# Fitting an antibody Fv to a DUF960 protein

This site asks a binder to cover aromatic and aliphatic side chains that lie among charged groups, most of them acidic. Burying nonpolar surface generally favors association, but stripping water from a neighboring charge is costly unless a polar partner takes its place. The target is a DUF960 domain-containing protein from Bacillales, and the binder is an antibody Fv.

Target sequence: MFEPNKLFYMTRAIAEELPVEHQQFIVQYILKHHQQLTDYLQIFEFYIEDDQQWFIQRQEEPERETTIFVELTTARPIERKVWIMDQVDHVMMLFPEDY

Starting Fv: VH: QVQLVQSGAEVKKPGSSVKVSCKASGYTYSIKVISWVRQAPGQGLEYLGIIFAVDDETNYNEKFKGRVTITADKSTSTAYMELSSLRSEDTAVYYCAREYRLKNEPAGIMAVWGQGTMVTVSS VL: DVVMTQSPLSLPVTLGQPASISCRSSQSVDDIEDMSRLYWFQQRPGQSPRRLIYEISNRDSGVPDRFSGSGSGTDFTLKISRVEAEDVGVYYCMQLRKMQFTFGQGTKLEIK

Folding the sequences together gives this model.
Amino acid sequence: MFEPNKLFYMTRAIAEELPVEHQQFIVQYILKHHQQLTDYLQIFEFYIEDDQQWFIQRQEEPERETTIFVELTTARPIERKVWIMDQVDHVMMLFPEDY
Amino acid sequence: QVQLVQSGAEVKKPGSSVKVSCKASGYTYSIKVISWVRQAPGQGLEYLGIIFAVDDETNYNEKFKGRVTITADKSTSTAYMELSSLRSEDTAVYYCAREYRLKNEPAGIMAVWGQGTMVTVSS
Amino acid sequence: DVVMTQSPLSLPVTLGQPASISCRSSQSVDDIEDMSRLYWFQQRPGQSPRRLIYEISNRDSGVPDRFSGSGSGTDFTLKISRVEAEDVGVYYCMQLRKMQFTFGQGTKLEIK
């Protein structure tokens, strides 16, 4: 799943509301760790701690949770949940409400 | 292969609540994504709500605003649907359905269904 | 809100003859990033629903090839090339849009 040569698509809401820098951190994480991503649904929960950007990456099966510091250069920290779904021939980035 | 086994039939009075369970078993014990759908006698299918067990994200049909609550218990691989303030028009068979995906298939929205739970609201 | 309208609601068919069921959506299926969130379900008498077709035209595993789905935008069709006795039941289209699952009214297929 999440093979490095898959095309990444996003919903209109992601394109309009999620800063490009945050999008890029998710894409980089997936490309670097794709062998560890064994569930078709991946959860990226952006949260703020001490005015710094973090995300928690989760998958259900096998249960995994990884906390990552996000060193932002241009965007402001946000609190938002983002889903990444492997759809066989492509990968889709979406907000939960876009499901 | 995954199976969904629902709790047994219930007879309820108007104004009470019902809680239907849906237990996942088989190849995986995880709940994943559970949707709830009902069918009144002789009528069509009607969506109630959905839960994503990984992050407890839920969504509900606006028609049931405030009356439906969907939860999941990962330790028992069981999802629950609770409908409150029951009325006679809530008499229906209640189904759970699970997202299921084989390795080389797209997302399996409502691919596996439970056997249904008859809820009768007797005035 | 999405409204799914099926036609006909009752479909008597002679064994071995074709059947066609129409489904129309009030909201285009194609307006969500080319995702084709349109599905068909079969409910045999006394049974739970069973998914037949996912994403407009793809048959689920174990679904006979006499079933086919087609359409785009707001107009969709389920066809059965040759109806068999086991095809008796109610057929539903469904659209998924923004976590809302909207079913059509159902089409009852019967052998006449």

All structures here are computed, and so is every judgment that a mutation strengthens, weakens or preserves binding; nothing is measured. Binder residues carry H: for the heavy chain or L: for the light chain, while target residues have no prefix. Numbering runs sequentially along each chain and follows no antibody scheme.

In the starting model, heavy-chain loops reach Tyr40, Glu60, Lys81 and Trp83, and both chains gather around the target's last residue, Tyr99. Each design is made from, and compared with, the baseline, meaning the best design so far.

## H:K32Y

Predicted binding after H:K32Y is much weaker. In CDR-H1, H:Lys32 forms a salt bridge with Asp39, lies against Glu60 and makes a backbone hydrogen bond to it. Tyrosine replaces a flexible cation with a broad, neutral ring. The variant has no reliable modelled pose, so poor accommodation of the ring is only a possibility. The starting Fv remains the baseline.

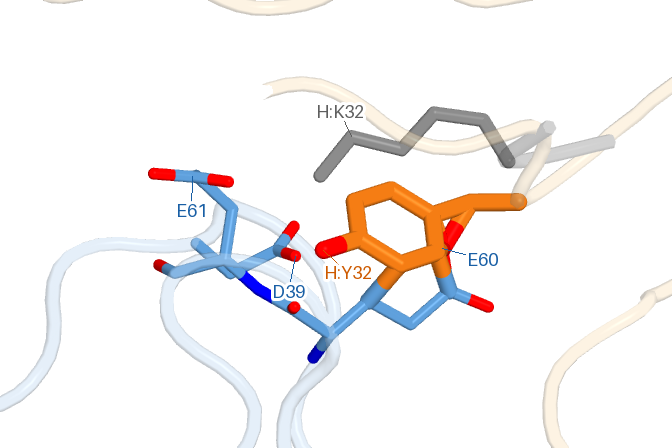
H:K32Y is shown near Asp39, Glu60 and Glu61, with the old side chain gray, the new one orange and target residues blue. Only one of the repeated predictions is pictured each time, with dashes for its possible hydrogen bonds; the text follows the consensus of the predictions, so the two can differ.

## H:T28I and H:R101Y

In the variant with H:T28I and H:R101Y, the computed bond with the target is weaker than in the baseline. H:Thr28 in CDR-H1 only grazes Glu61. H:Arg101 in CDR-H3 rests on Tyr40 and holds Asp86 through a salt bridge and a hydrogen bond to its backbone. Losing the arginine looks the more costly change, but the mutations are not tested separately and the new pose is uncertain. Neither is kept.

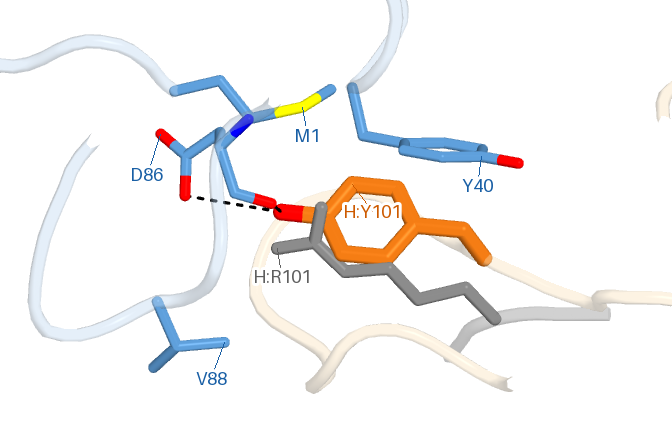
H:R101Y is shown with Met1, Tyr40, Asp86 and Val88 of the target.

## H:E57R

Relative to the baseline, H:E57R is predicted to make the Fv a poorer binder. H:Glu57 in CDR-H2 pairs with Lys81 and lies against Trp83 and Pro96. Arginine still touches Pro96, but leaves Trp83 and puts a positive charge beside Lys81. Nearby, H:Val54 and H:Asp55 also lose some packing. Turning attraction into repulsion probably unsettles the loop, and glutamate stays.

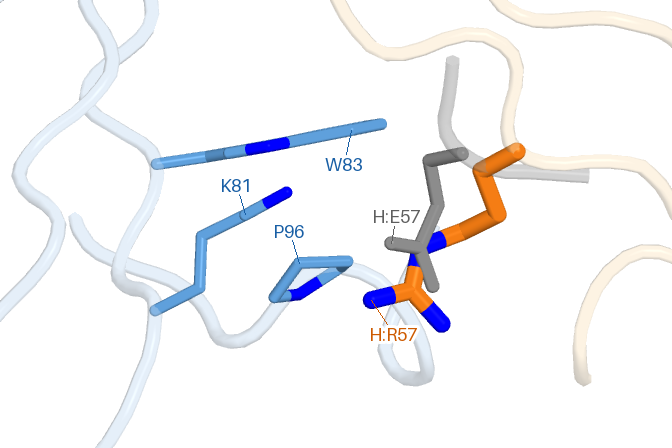
H:E57R is shown with Lys81, Trp83 and Pro96 of the target.

## L:K98R

Modelled binding after L:K98R is about the same. L:Lys98 in CDR-L3 hydrogen-bonds to Tyr99, backbone to backbone. Arginine preserves that bond and the positive charge, and adds a salt bridge to Asp98. The added contact brings no clear benefit, so the baseline keeps lysine.

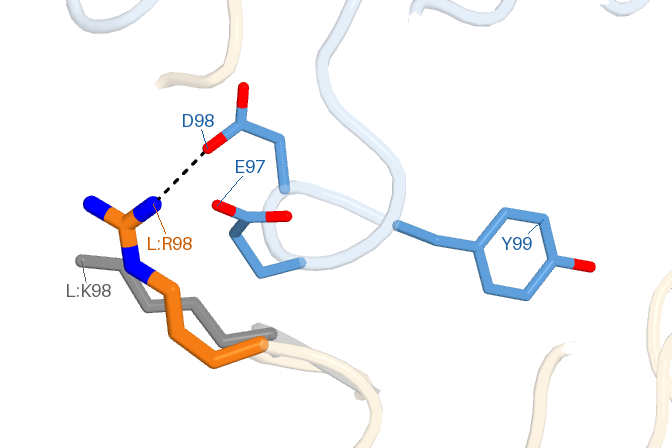
L:K98R is shown with Glu97, Asp98 and Tyr99 of the target.

## H:E99L

In the H:E99L variant, the predicted bond with the target is far weaker than in the baseline. H:Glu99 in CDR-H3 sits against Tyr40 and hydrogen-bonds to both Tyr40 and Tyr99. Leucine is of similar size, but its side chain cannot accept hydrogen bonds. The tyrosines may be left without a polar partner, though there is no dependable pose to confirm this. The mutation is dropped.

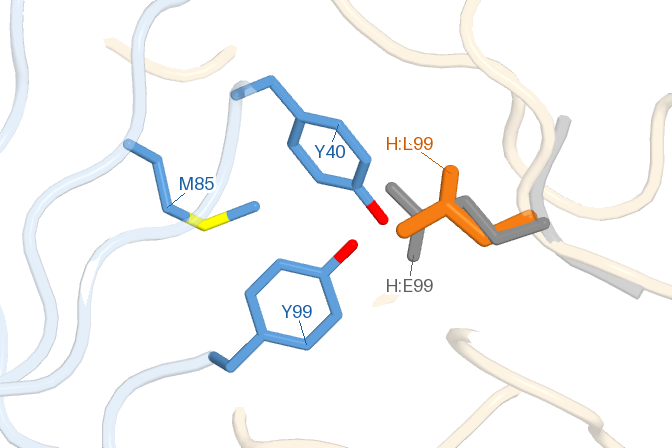
H:E99L is shown with Tyr40, Met85 and Tyr99 of the target.

## H:E99I

Compared with the baseline, H:E99I is expected to make the Fv a much poorer binder. Isoleucine also removes the carboxylate that serves Tyr40 and Tyr99, and again the complex cannot be placed with confidence. Similar results from differently shaped hydrocarbons suggest that lost polarity matters more than branching. Glutamate is retained.

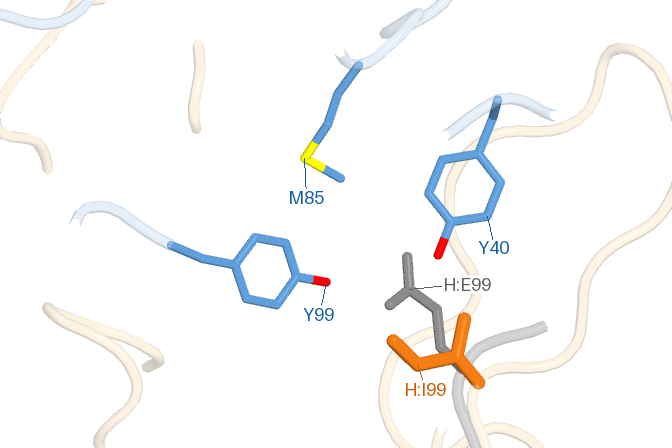
H:E99I is shown with Tyr40, Met85 and Tyr99 of the target.

## H:S30N

Computed binding after H:S30N is essentially unchanged. H:Ser30 in CDR-H1 touches Glu60 and hydrogen-bonds to Glu61. Asparagine gives up the packing but keeps the hydrogen bond, so either small polar residue appears adequate beside these acids. Serine stays in the baseline.

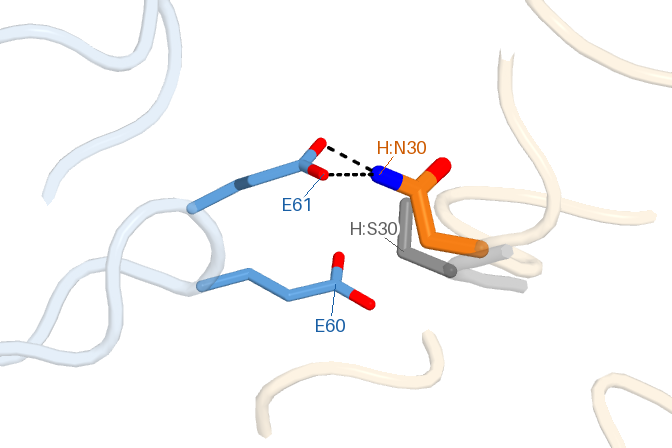
H:S30N is shown with Glu60 and Glu61 of the target.

## H:V54I

In the H:V54I variant, the modelled bond with the target is about as strong as in the baseline. H:Val54 in CDR-H2 nestles against Ile43, Gln59 and Glu60. Isoleucine keeps these neighbors and reaches Arg58, while H:Ser30 gains a hydrogen bond to Glu60. The extra carbon seems tolerated in this setting but offers no clear advantage, and valine remains.

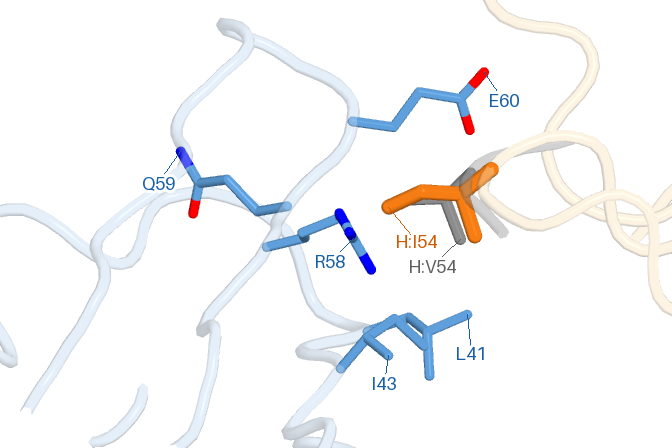
H:V54I is shown with Leu41, Ile43, Arg58, Gln59 and Glu60 of the target.

## H:K32G

Predicted binding after H:K32G is stronger. Glycine surrenders the lysine's salt bridge with Asp39 and its packing against Glu60, yet keeps the backbone hydrogen bond to Glu60. Elsewhere, H:Phe52 gains contact with Leu41, and H:Ser30 loses its hydrogen bond to Glu61.

Tyrosine and glycine both remove the charge, with opposite results, so size or backbone freedom is the likelier explanation. Without a side chain here, the neighboring loops may settle more comfortably on the target. This design becomes the baseline.

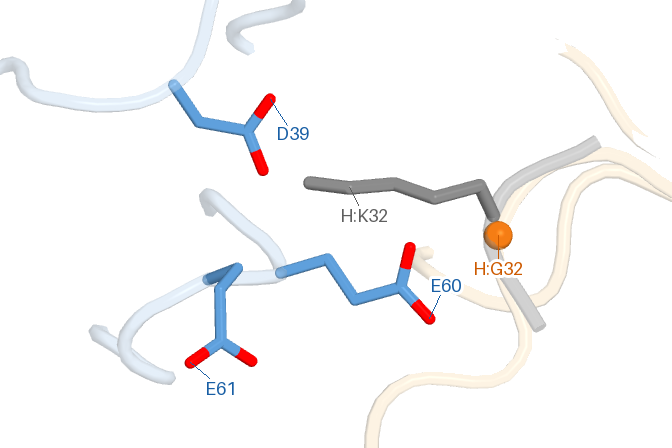
H:K32G is shown with Asp39, Glu60 and Glu61 of the target.

## H:E99W

Relative to the new baseline, H:E99W makes the Fv a poorer predicted binder. In this baseline's model, H:Glu99 simply rests against Tyr40. Tryptophan touches both Tyr40 and Tyr99, H:Ser30 regains its bond to Glu61, and L:Glu33 pairs with Arg12. These gains do not explain the decline. Taken with leucine and isoleucine, the result suggests a preference for a polar acid near the tyrosines, and glutamate stays.

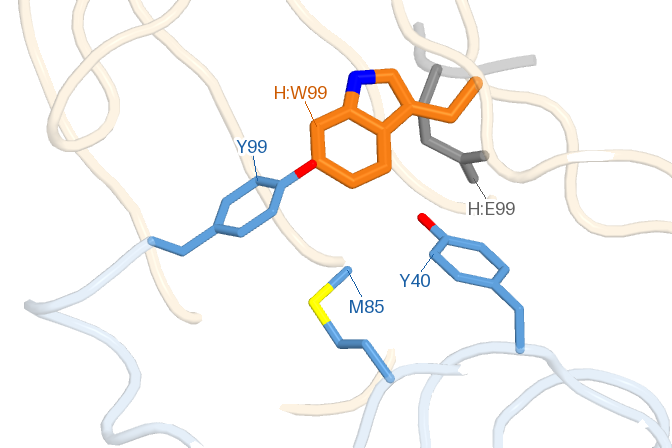
H:E99W is shown with Tyr40, Met85 and Tyr99 of the target.

## L:K98V

In the L:K98V variant, the computed bond with the target is weaker than in the baseline. L:Lys98 now has a salt bridge with Asp98 as well as its backbone bond to Tyr99. Valine loses both and only brushes Glu97 and Tyr99. H:Ile50 and H:Glu99 gain contact with Tyr99, but H:Ala107 leaves Tyr40 and H:Arg101 approaches the like charge of Lys6. The lost polar contacts are a plausible cause, and lysine is kept.

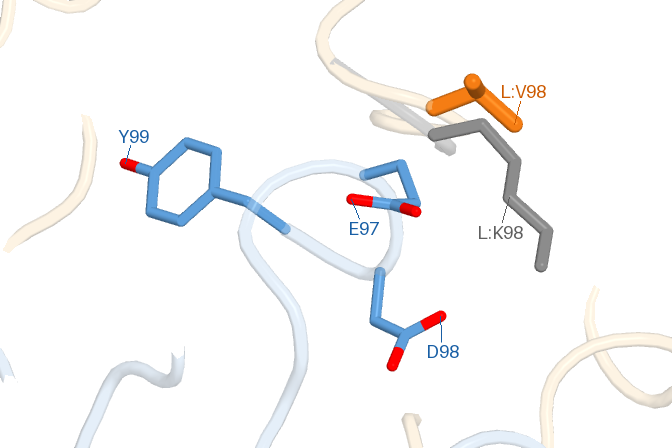
L:K98V is shown with Glu97, Asp98 and Tyr99 of the target.

## L:K98I

Against the baseline, L:K98I is predicted to make the Fv a poorer binder. Isoleucine preserves the backbone bond to Tyr99, and L:Ile32 picks up contact with Thr11, but the salt bridge to Asp98 disappears. The backbone bond alone therefore seems insufficient. Since arginine is tolerated and both branched hydrocarbons are penalized, a long, positive side chain probably suits this acidic end of the target. The baseline is unchanged.

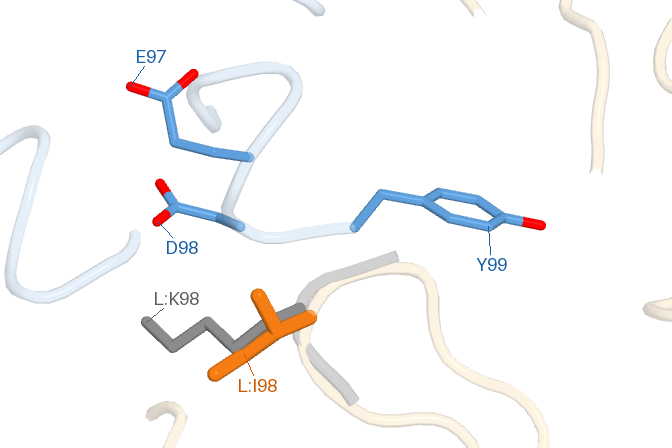
L:K98I is shown with Glu97, Asp98 and Tyr99 of the target.

## H:F52R

Expected binding after H:F52R is far weaker. H:Phe52 in CDR-H2 sits among Leu41, Trp83 and Tyr99, a largely nonpolar patch well matched to a phenyl ring. Arginine would bring a charge that is expensive to bury there. This remains an inference, because the variant yields no trustworthy pose. Phenylalanine stays.

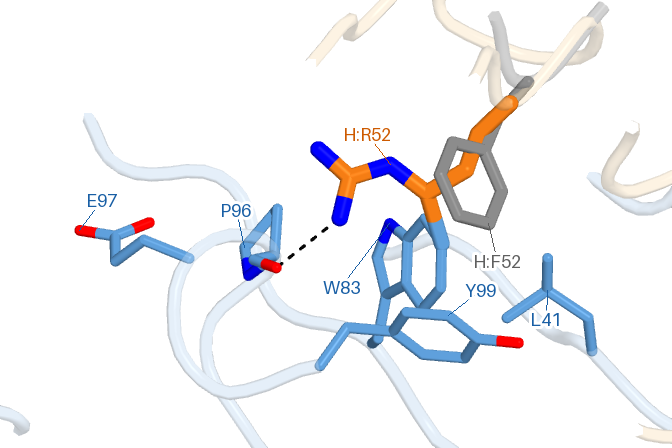
H:F52R is shown with Leu41, Trp83, Pro96, Glu97 and Tyr99 of the target.

## H:V54P

In the H:V54P variant, the modelled bond with the target is weaker than in the baseline. H:Val54 here contacts Ile43, Arg58, Gln59 and Glu60, whereas proline retains only Glu60. H:Phe52 also loses Leu41. Proline's ring closes onto its own backbone, which likely shortens its reach and constrains CDR-H2. The mutation is not carried forward.

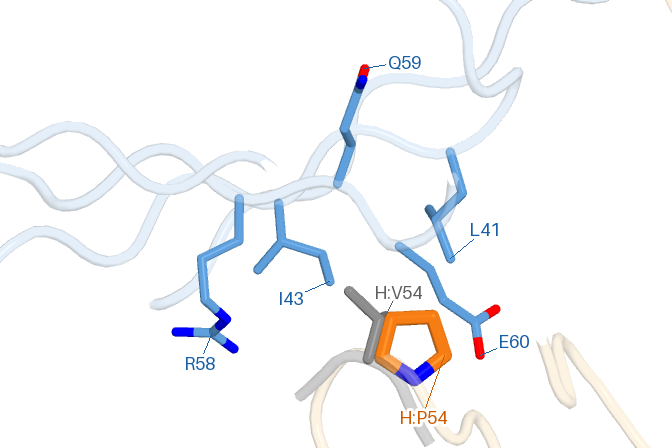
H:V54P is shown with Leu41, Ile43, Arg58, Gln59 and Glu60 of the target.

## L:L96K

Relative to the baseline, L:L96K is predicted to make the Fv a better binder. L:Leu96 in CDR-L3 lies against Tyr99, and lysine maintains that contact. CDR-L1 changes its hold as well: L:Ile32 meets Tyr9, L:Glu33 pairs with Arg12 and L:Met35 reaches Leu94, while L:Arg37 loses a hydrogen bond to the Tyr99 backbone.

Lysine's hydrocarbon stem can stand in for leucine while its amine may complement the acidic end of the target. The gain could come from that charge, from the new CDR-L1 contacts, or from both. L:L96K joins H:K32G in the baseline.

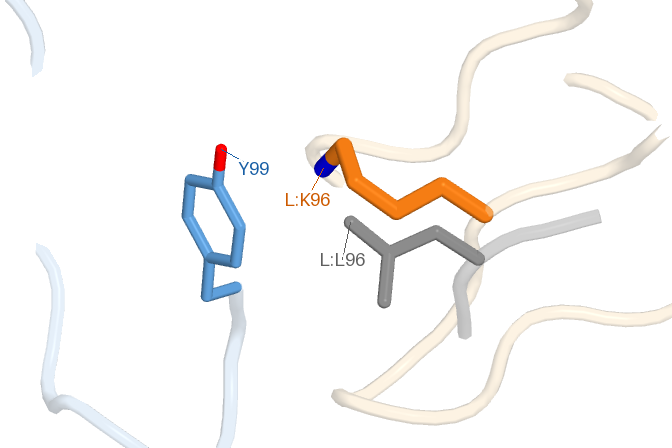
L:L96K is shown with Tyr99 of the target.

## H:A53S and L:E33D

Computed binding after H:A53S and L:E33D together is stronger. In CDR-H2, H:Ala53 hardly reaches Glu60, whereas serine hydrogen-bonds to it. In CDR-L1, shortening L:Glu33 to aspartate gives up the Arg12 salt bridge and leaves a glancing contact with Asp98. H:Ser30 gains a hydrogen bond to Glu60 as H:Ile31 loses its backbone bond there, and L:Met35 meets Asp98 as L:Ile32 leaves Tyr9.

A hydroxyl beside the Glu60 carboxylate is an attractive explanation, but neither mutation is tested alone, so the credit belongs to the pair. Both enter the baseline.

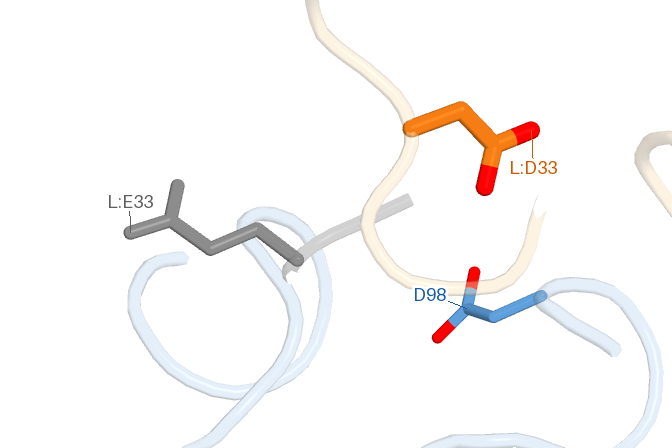
L:E33D is shown with Asp98 of the target, with the old binder laid onto the new pose.

## H:V54I beside H:Ser53

In this H:V54I variant, the predicted bond with the target is weaker than in the baseline. Valine and isoleucine both touch Ile43, Gln59 and Glu60, so the contacts do not explain the difference. The same mutation is neutral in the starting Fv, which suggests that the intervening changes leave less tolerance for bulk. Valine is kept.

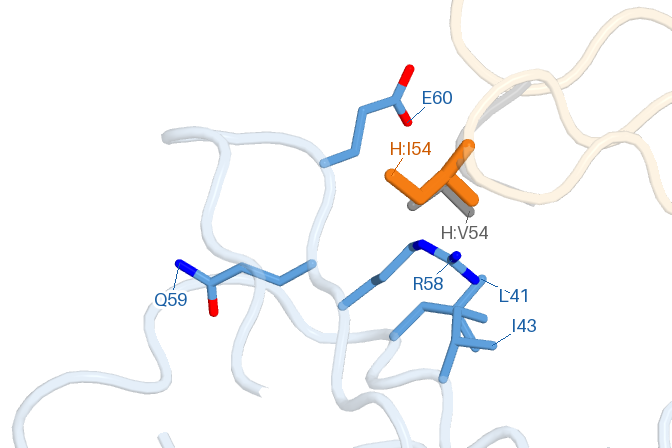
H:V54I is shown with Leu41, Ile43, Arg58, Gln59 and Glu60 of the target.

## H:I109M

Compared with the baseline, H:I109M is expected to make the Fv a poorer binder. H:Ile109 in CDR-H3 leans on Tyr99, as does methionine, and H:Glu99 even gains a hydrogen bond to that tyrosine. The contacts leave the loss unexplained, although ordering a more flexible side chain may carry a cost. Isoleucine remains.

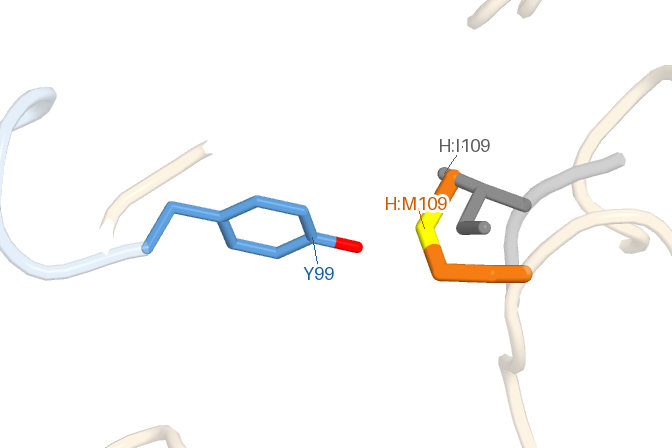
H:I109M is shown with Tyr99 of the target.

## The design with H:K32G, H:A53S, L:E33D and L:L96K

The best design overall combines H:K32G, H:A53S, L:E33D and L:L96K. It is predicted to bind far better than the starting Fv, and its interface is modelled with confidence.

Final Fv: VH: QVQLVQSGAEVKKPGSSVKVSCKASGYTYSIGVISWVRQAPGQGLEYLGIIFSVDDETNYNEKFKGRVTITADKSTSTAYMELSSLRSEDTAVYYCAREYRLKNEPAGIMAVWGQGTMVTVSS VL: DVVMTQSPLSLPVTLGQPASISCRSSQSVDDIDDMSRLYWFQQRPGQSPRRLIYEISNRDSGVPDRFSGSGSGTDFTLKISRVEAEDVGVYYCMQKRKMQFTFGQGTKLEIK

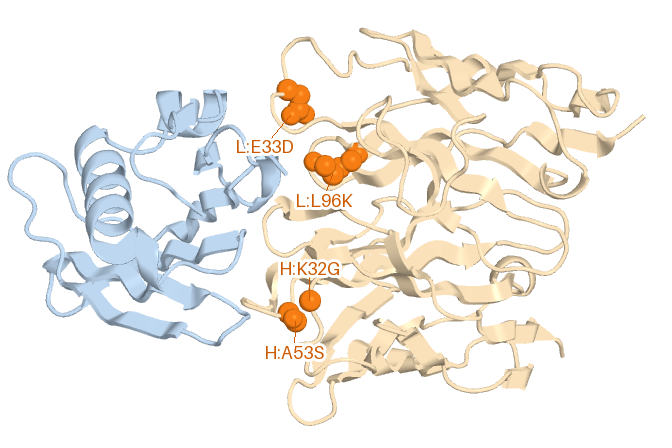
The whole final complex is shown with the target pale blue, the binder pale orange and the side chains that differ from the start as orange spheres.

## What this target wants from a binder

The predictions favor a close nonpolar fit around Trp83 and Tyr99. Aromatic H:Phe52 spans both and reaches Leu41, supported by L:Met99 on the same rings and by H:Ile109 and L:Met35 on Tyr99. Compact H:Val54 covers Ile43, Gln59 and Glu60.

Around this core, they favor matched polar groups. H:Asp55 and H:Glu57 pair with Lys81, and H:Glu99 hydrogen-bonds to Tyr40. H:Arg101 also rests on Tyr40 and, in the final model, bridges to Asp39 and Glu60. Long, positive side chains suit CDR-L3, where L:Lys96 and L:Lys98 both hydrogen-bond to the Tyr99 backbone, the latter through its own main chain. Near Glu60, the favored arrangement uses small residues that hydrogen-bond to it: H:Ser30, H:Gly32 and H:Ser53, the last tested only together with L:Asp33.

The predictions disfavor a bulky ring at H:32, arginine at H:52 or H:57, and hydrophobic replacements at H:99 or L:98. They also count against proline at H:54 and, in the final setting, even the conservative changes to isoleucine at H:54 and methionine at H:109.